The starting design is a 90-residue minibinder that sets its second and third helices and a loop against a DUF5655 domain-containing protein from the Terrabacteria group. The helices lie over the target's strands and neighboring loops.

Target sequence: MDEAILHFFNQMPAALPLYEQFERRIFAELEGVTVKVQKTQIAFVNRHLFACVSFARVRKKKDCPNPYLVITFGLDRKVESPRIDVATEPYPNRWTHHLLISKAEEIDGELIAWVKEAAAFAAYK

Starting binder: SLRERRRRLKEKMRRFYEEVKRALKEEGEELLDVDWSEMDPDDPDAFDHMAEQYIALVYIAIKYSDLSEETKRKFKEKLEEIKREFAGLR

Predicted complex (target, then binder):
Amino acid sequence: MDEAILHFFNQMPAALPLYEQFERRIFAELEGVTVKVQKTQIAFVNRHLFACVSFARVRKKKDCPNPYLVITFGLDRKVESPRIDVATEPYPNRWTHHLLISKAEEIDGELIAWVKEAAAFAAYK
Amino acid sequence: SLRERRRRLKEKMRRFYEEVKRALKEEGEELLDVDWSEMDPDDPDAFDHMAEQYIALVYIAIKYSDLSEETKRKFKEKLEEIKREFAGLR
Repeated sequence: MDEAILHFFNQMPAALPLYEQFERRIFAELEGVTVKVQKTQIAFVNRHLFACVSFARVRKKKDCPNPYLVITFGLDRKVESPRIDVATEPYPNRWTHHLLISKAEEIDGELIAWVKEAAAFAAYK
Repeated sequence: SLRERRRRLKEKMRRFYEEVKRALKEEGEELLDVDWSEMDPDDPDAFDHMAEQYIALVYIAIKYSDLSEETKRKFKEKLEEIKREFAGLR
């Protein structure tokens, strides 16, 4: 286990299994991906940053489960799904999506497909 | 230069984020602390990612706050100004 990843989860140790399953799916289904551990996020990078995980509070405090992890990914379109907690358009045709997960079952084919789309865009940006 | 424009925008973002934090603290709310060193004007990819996250965090904070409608309108207007400046770096 990477020491930096372990340290990142000191703030919410119960979220580590969620992260490990997400990371495992990413490395299994995408190529050329590296991980960059920062103070407030763990970034997934190919040619560019295409996704990250964090503890950003994308819901009201009372609505945040424990544990949780927020998956962030950027596309050139807005995903219309009740699973997306927040989507913002920082500039035209760029949509940043935030999705909170709290259970392993939420790391499913739909989520991974969105992340793969973000990765494909970033690879050729 | 784009680097200098990013540096100036970063400072504007930092100042506004602190203003929003102060207003929310008066309502008993906390914003996520931002490590501004991760928004590096010399690294366009890191800069853009952090700016995008900043815009989302401020949007969320305003949306779920109990701030007055006047304050919310003022903050939304400032956020749109920052978004326009960020878009101009494209």

All structures and binding effects here are computed, not measured. Each mutant is compared with the reference, the best design so far.

## Mutant 1

Do Glu38 to Asn and Lys83 to Tyr strengthen the binder's hold?

Prediction: No, binding gets far weaker. In the reference, loop residue Glu38 hydrogen-bonds to target Thr40 and the Lys39 backbone, while Lys83 in helix 3 bonds to the target's Glu89 backbone. The mutant cannot be placed reliably, so its contacts are unknown.

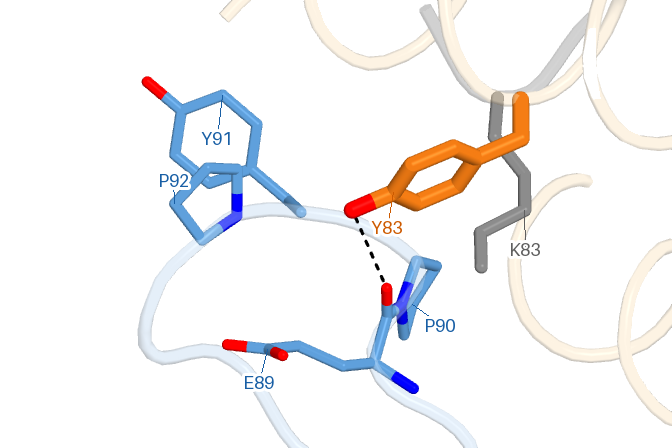
Lys83 to Tyr, old side chain gray and new orange, with target Glu89, Pro90 and Tyr91 in blue. Dashes in these pictures mark polar contacts in a single prediction; the description keeps to bonds found in a majority of the models.

## Mutant 2

If the reference acquires Tyr64 to Trp, which way does binding move?

Prediction: Probably nowhere. Either ring, projecting from helix 2, rests against target Lys60, so the larger one apparently adds little.

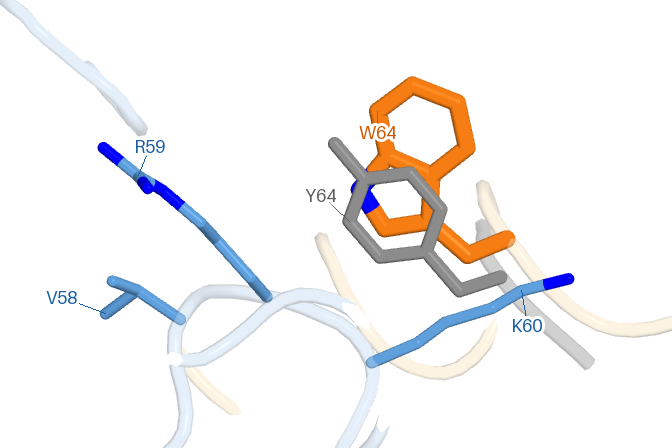
Tyr64 to Trp, with target Val58, Arg59 and Lys60.

## Mutant 3

Would Glu52 to Trp with Lys83 to Val mature affinity?

Prediction: No, affinity erodes sharply. In helix 2, Trp52 touches target Pro90 and Tyr91 but forfeits glutamate's salt bridge to Arg94. Val83 loses the bond to target Glu89 and only grazes Pro90. Either polar loss could be responsible.

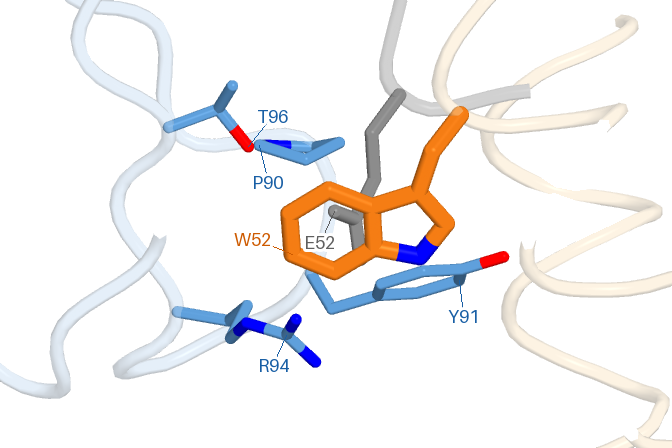
Glu52 to Trp, with target Pro90, Tyr91 and Arg94.

## Mutant 4

May I ask whether Tyr59 to His loosens the binder's hold?

Prediction: No, the hold is about the same. This helix 2 position keeps target Thr88 and lets go of Val86, suggesting that the latter contact is dispensable.

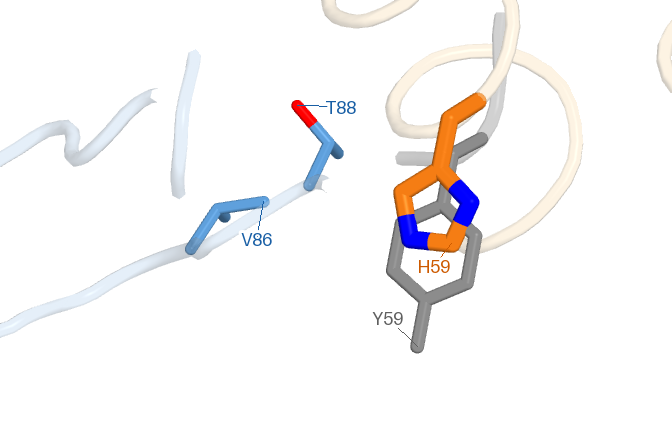
Tyr59 to His, with target Val86 and Thr88.

## Mutant 5

Do Asp45 to Trp and Lys83 to Trp strengthen binding?

Prediction: No, it gets much weaker. Trp45 in helix 2 hydrogen-bonds to target His48 and reaches Lys125, while Trp83 bonds to the target backbone at Pro90 instead of Glu89. Binder His49, Ile55 and Ala87 all lose packing, so the bulky rings may disturb the surrounding fit.

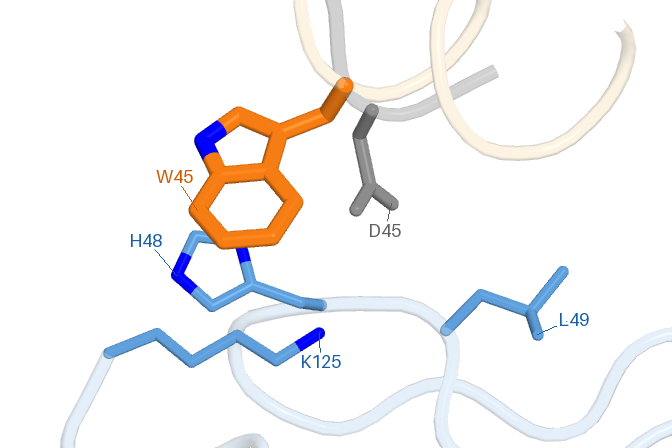
Asp45 to Trp, with target His48, Leu49 and Lys125.

## Mutant 6

Suppose the reference acquires Leu32 to Met, Glu38 to Tyr and Arg90 to Tyr: where does binding go?

Prediction: Downward, most likely. Met32 and Tyr90 retain contact with target Ala56 and Tyr91, respectively. Tyr38 bonds to target Gln38 but abandons Lys39 and Thr40, a plausible cause, though not tested alone.

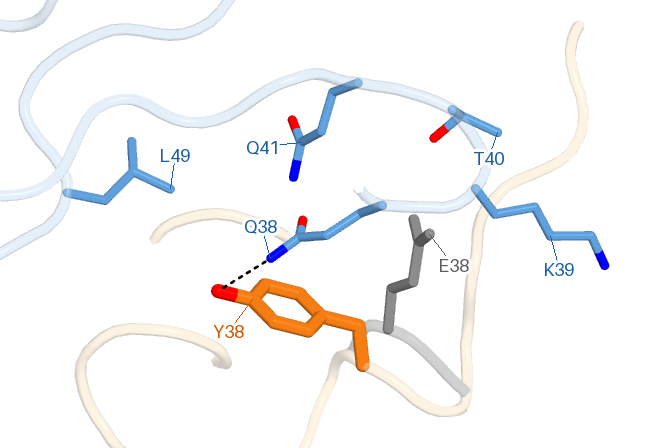
Glu38 to Tyr, with target Gln38, Lys39 and Thr40.

## Mutant 7

Would Leu32 to Ser count as affinity-maturing?

Prediction: Yes, affinity improves, and this becomes the reference. Leucine lies against target Ala56, whereas the small, polar serine only brushes Ala56 and Arg57. Binder Glu38 trades its bond to the target's Lys39 backbone for a salt bridge with Lys36 and a hydrogen bond to Gln38. Serine may let the loop settle differently.

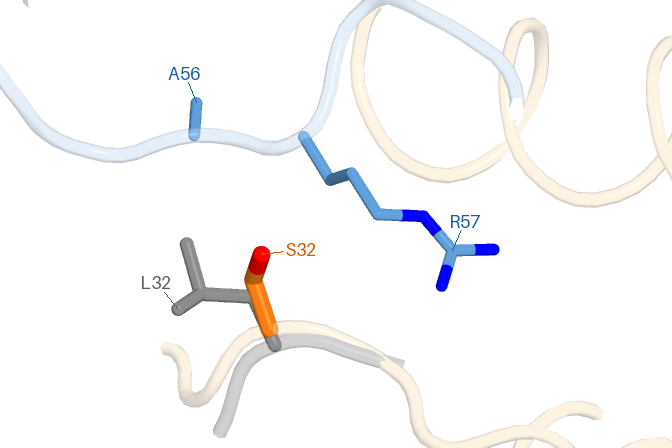
Leu32 to Ser, with target Ala56 and Arg57.

## Mutant 8

Do Asp33 to Ser, Glu52 to Leu and Arg90 to Phe reduce the binder's hold?

Prediction: Yes, greatly. Positions 33 and 90 keep similar contacts, but uncharged Leu52 cannot pair with target Arg94, and binder Glu38 loses its new bonds. As in mutant 3, the missing Arg94 bridge is a likely contributor.

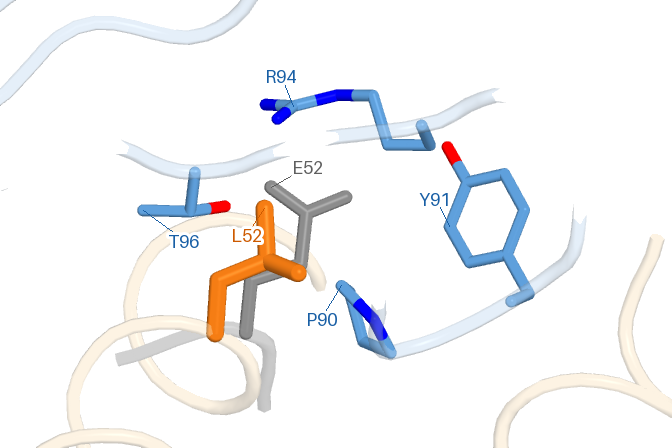
Glu52 to Leu, with target Pro90, Tyr91 and Arg94.

## Mutant 9

Does Phe86 to Ile strengthen binding?

Prediction: No, binding gets far weaker. From helix 3, phenylalanine presses against the rings of target Pro90 and Tyr91, while isoleucine makes no lasting target contact. Both are hydrophobic, so the ring's reach and flat face probably matter.

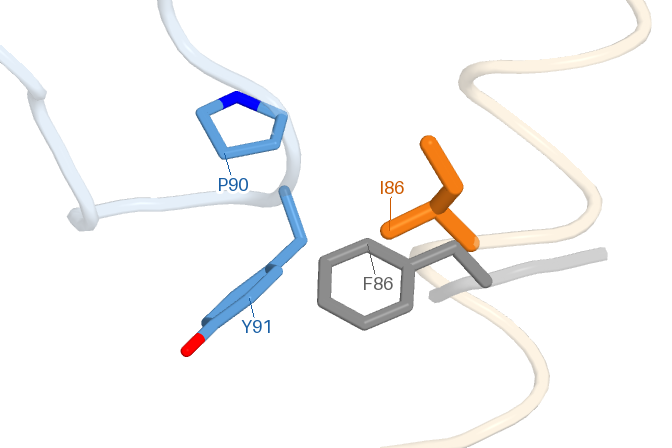
Phe86 to Ile, with target Pro90 and Tyr91.

## Mutant 10

With His49 to Gln, Ile60 to Val and Ala87 to Tyr, which way would binding move?

Prediction: Most likely down. In helix 2, position 49 shifts its hydrogen bond from target Gln41 to the Leu49 backbone, and Val60 keeps isoleucine's partners. Tyr87 spreads over target Pro90, Tyr91 and Pro92, perhaps crowding binder Phe86, which loses Pro90.

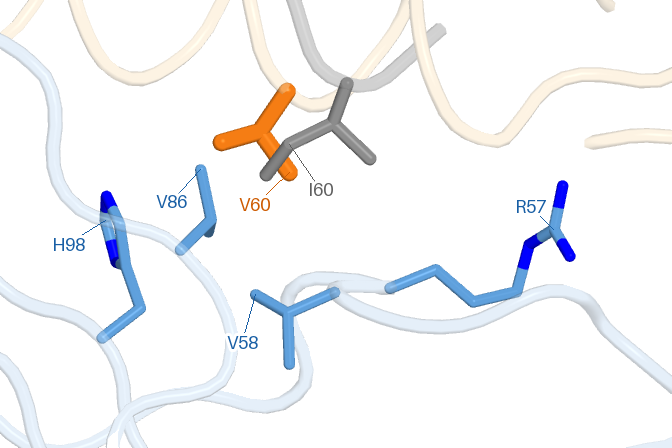
Ile60 to Val, with target Val58 and Val86.

## Mutant 11

Would Asp35 to Tyr with His49 to Leu mature affinity?

Prediction: No, it erodes steeply. In the loop, Tyr35 adds a bond to the target's Lys39 backbone. Nonpolar leucine, however, leaves target Gln41 and Leu49 for His48, and binder Asp45 loses its bond to that histidine. The contacts do not single out a cause.

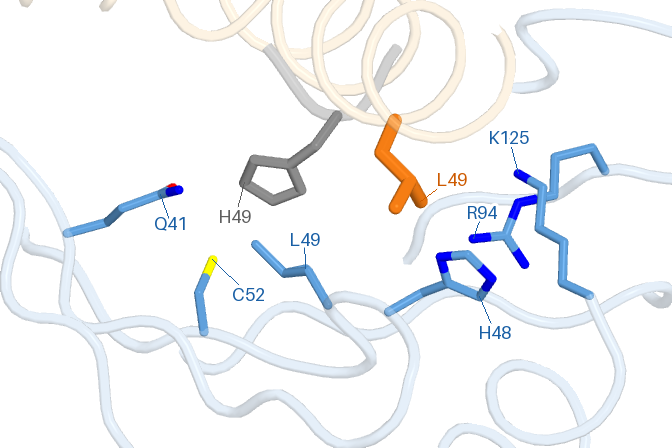
His49 to Leu, with target Gln41, His48 and Leu49.

## Mutant 12

If I may ask, do Glu30 to Tyr and Lys83 to Ile loosen the hold?

Prediction: Yes, the hold is reduced. Loop residue Tyr30 gains contact with target Arg57, but Ile83 cannot hydrogen-bond to target Glu89, and binder Glu38 loses target Lys36 and Gln38. The polar losses seem to outweigh the gain.

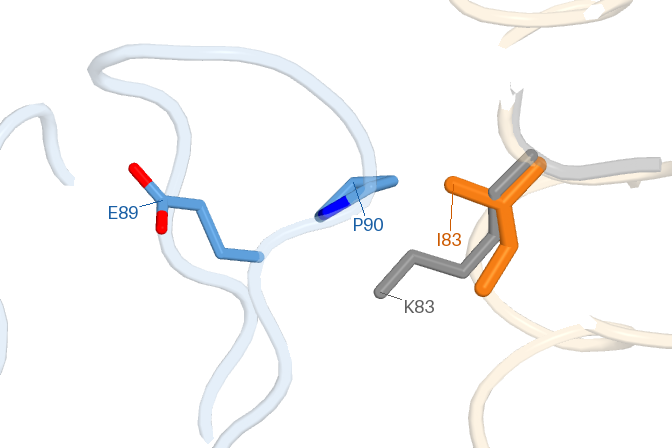
Lys83 to Ile, with target Glu89 and Pro90.

## Mutant 13

Do Asp33 to Glu and Gln53 to Glu strengthen binding?

Prediction: Yes, binding strengthens, and both join the reference. Where aspartate only skims target Thr40, the longer Glu33 rests on it and forms a salt bridge with Lys39. In helix 2, Glu53 drops the bond to target Gln41 but keeps the one to His98 and packs against it. Either reach or added charge could be helping.

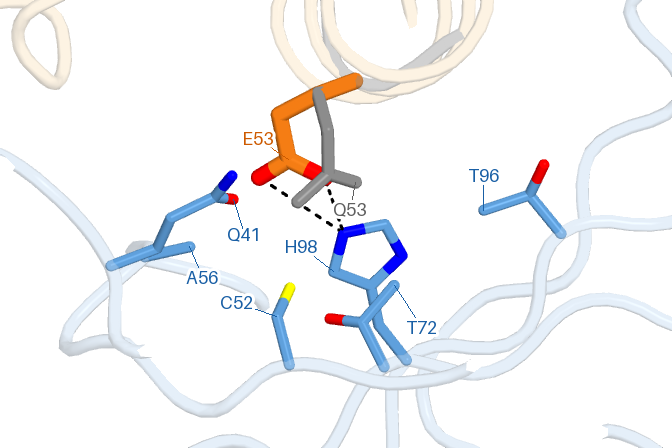
Gln53 to Glu, with target Gln41 and His98.

## Mutant 14

If the reference gains Lys21 to Glu, His49 to Glu and Ile60 to Ala, where does binding go?

Prediction: Upward, most likely, and all three are carried forward. Position 21 in helix 1 has no stable target contact either way. Glu49 keeps only target Leu49, and Ala60 keeps target Val58 but loses Val86. Meanwhile binder Glu29 gains target Lys60 and Lys61, and binder Leu57 meets target Ala56. Less bulk may allow closer seating, or negative charge may suit this basic surface.

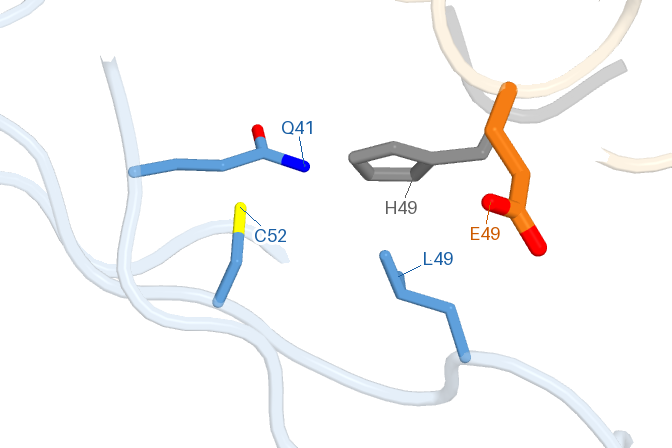
His49 to Glu, with target Gln41, Leu49 and Cys52.

## Mutant 15

Would Tyr64 to Phe be an affinity-maturing substitution?

Prediction: No, affinity stays flat. The ring still lies along target Val58 through Lys60, exchanging Arg57 for Val86, while binder Lys63 loses its bond to the target's Asp85 backbone. The hydroxyl appears unnecessary.

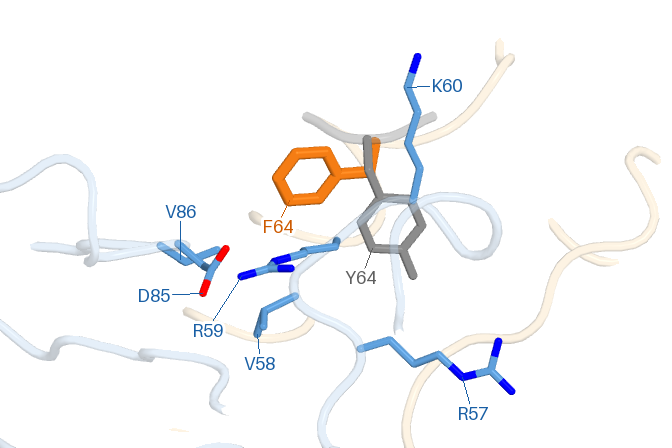
Tyr64 to Phe, with target Val58, Arg59, Lys60 and Val86.

## Mutant 16

Do Glu30 to Asp, Glu53 to Tyr and Arg90 to Tyr reduce the binder's hold?

Prediction: Yes, it weakens. Asp30 forms a salt bridge with target Arg57, and Tyr90 stays on target Tyr91. Tyr53 gives up the hydrogen bond to target His98 to lean on target Ala56, which may be the costly exchange.

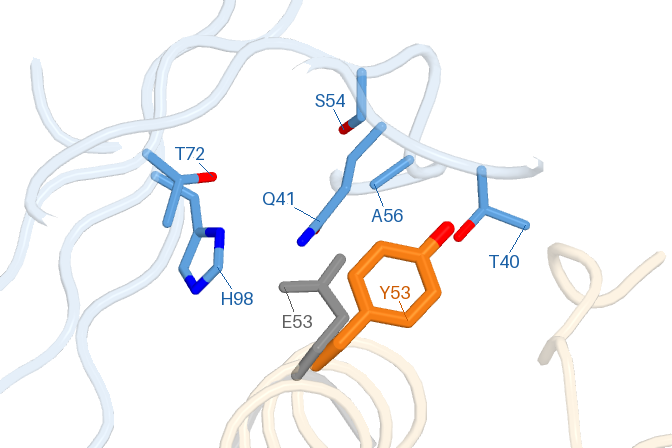
Glu53 to Tyr, with target Ala56 and His98.

## The best design

Mutant 14 is the best overall, with predicted binding far better than the start. It carries Lys21 to Glu, Leu32 to Ser, Asp33 to Glu, His49 to Glu, Gln53 to Glu and Ile60 to Ala.

Final binder: SLRERRRRLKEKMRRFYEEVERALKEEGEELSEVDWSEMDPDDPDAFDEMAEEYIALVYAAIKYSDLSEETKRKFKEKLEEIKREFAGLR

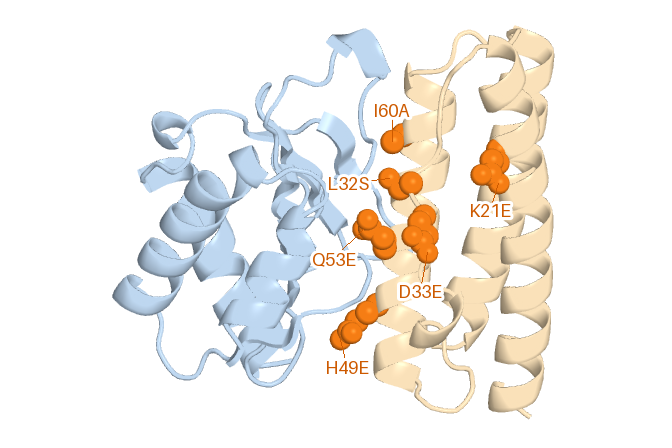
The final complex, target pale blue and binder pale orange, with substituted side chains as orange spheres.

## What this target wants

Along the target loop from Glu89 to Arg94, the predictions favor an aromatic ring at binder position 86, an acid at 52 and a lysine at 83. The evidence is cleanest for Phe86, since the other two change only alongside further substitutions.

They also favor binder acids facing the target's basic and polar groups: Glu29 at Arg57, Glu33 at Lys39, Glu38 at Gln38 and Glu53 at His98. Serine is preferred to leucine at binder position 32, while Glu21, Glu49 and Ala60 are supported only as a set. Positions 59 and 64 tolerate the other rings tried.

The predictions discourage trading the binder's polar contacts at 38, 52, 53 and 83 for bulky or greasy side chains, even where these add packing.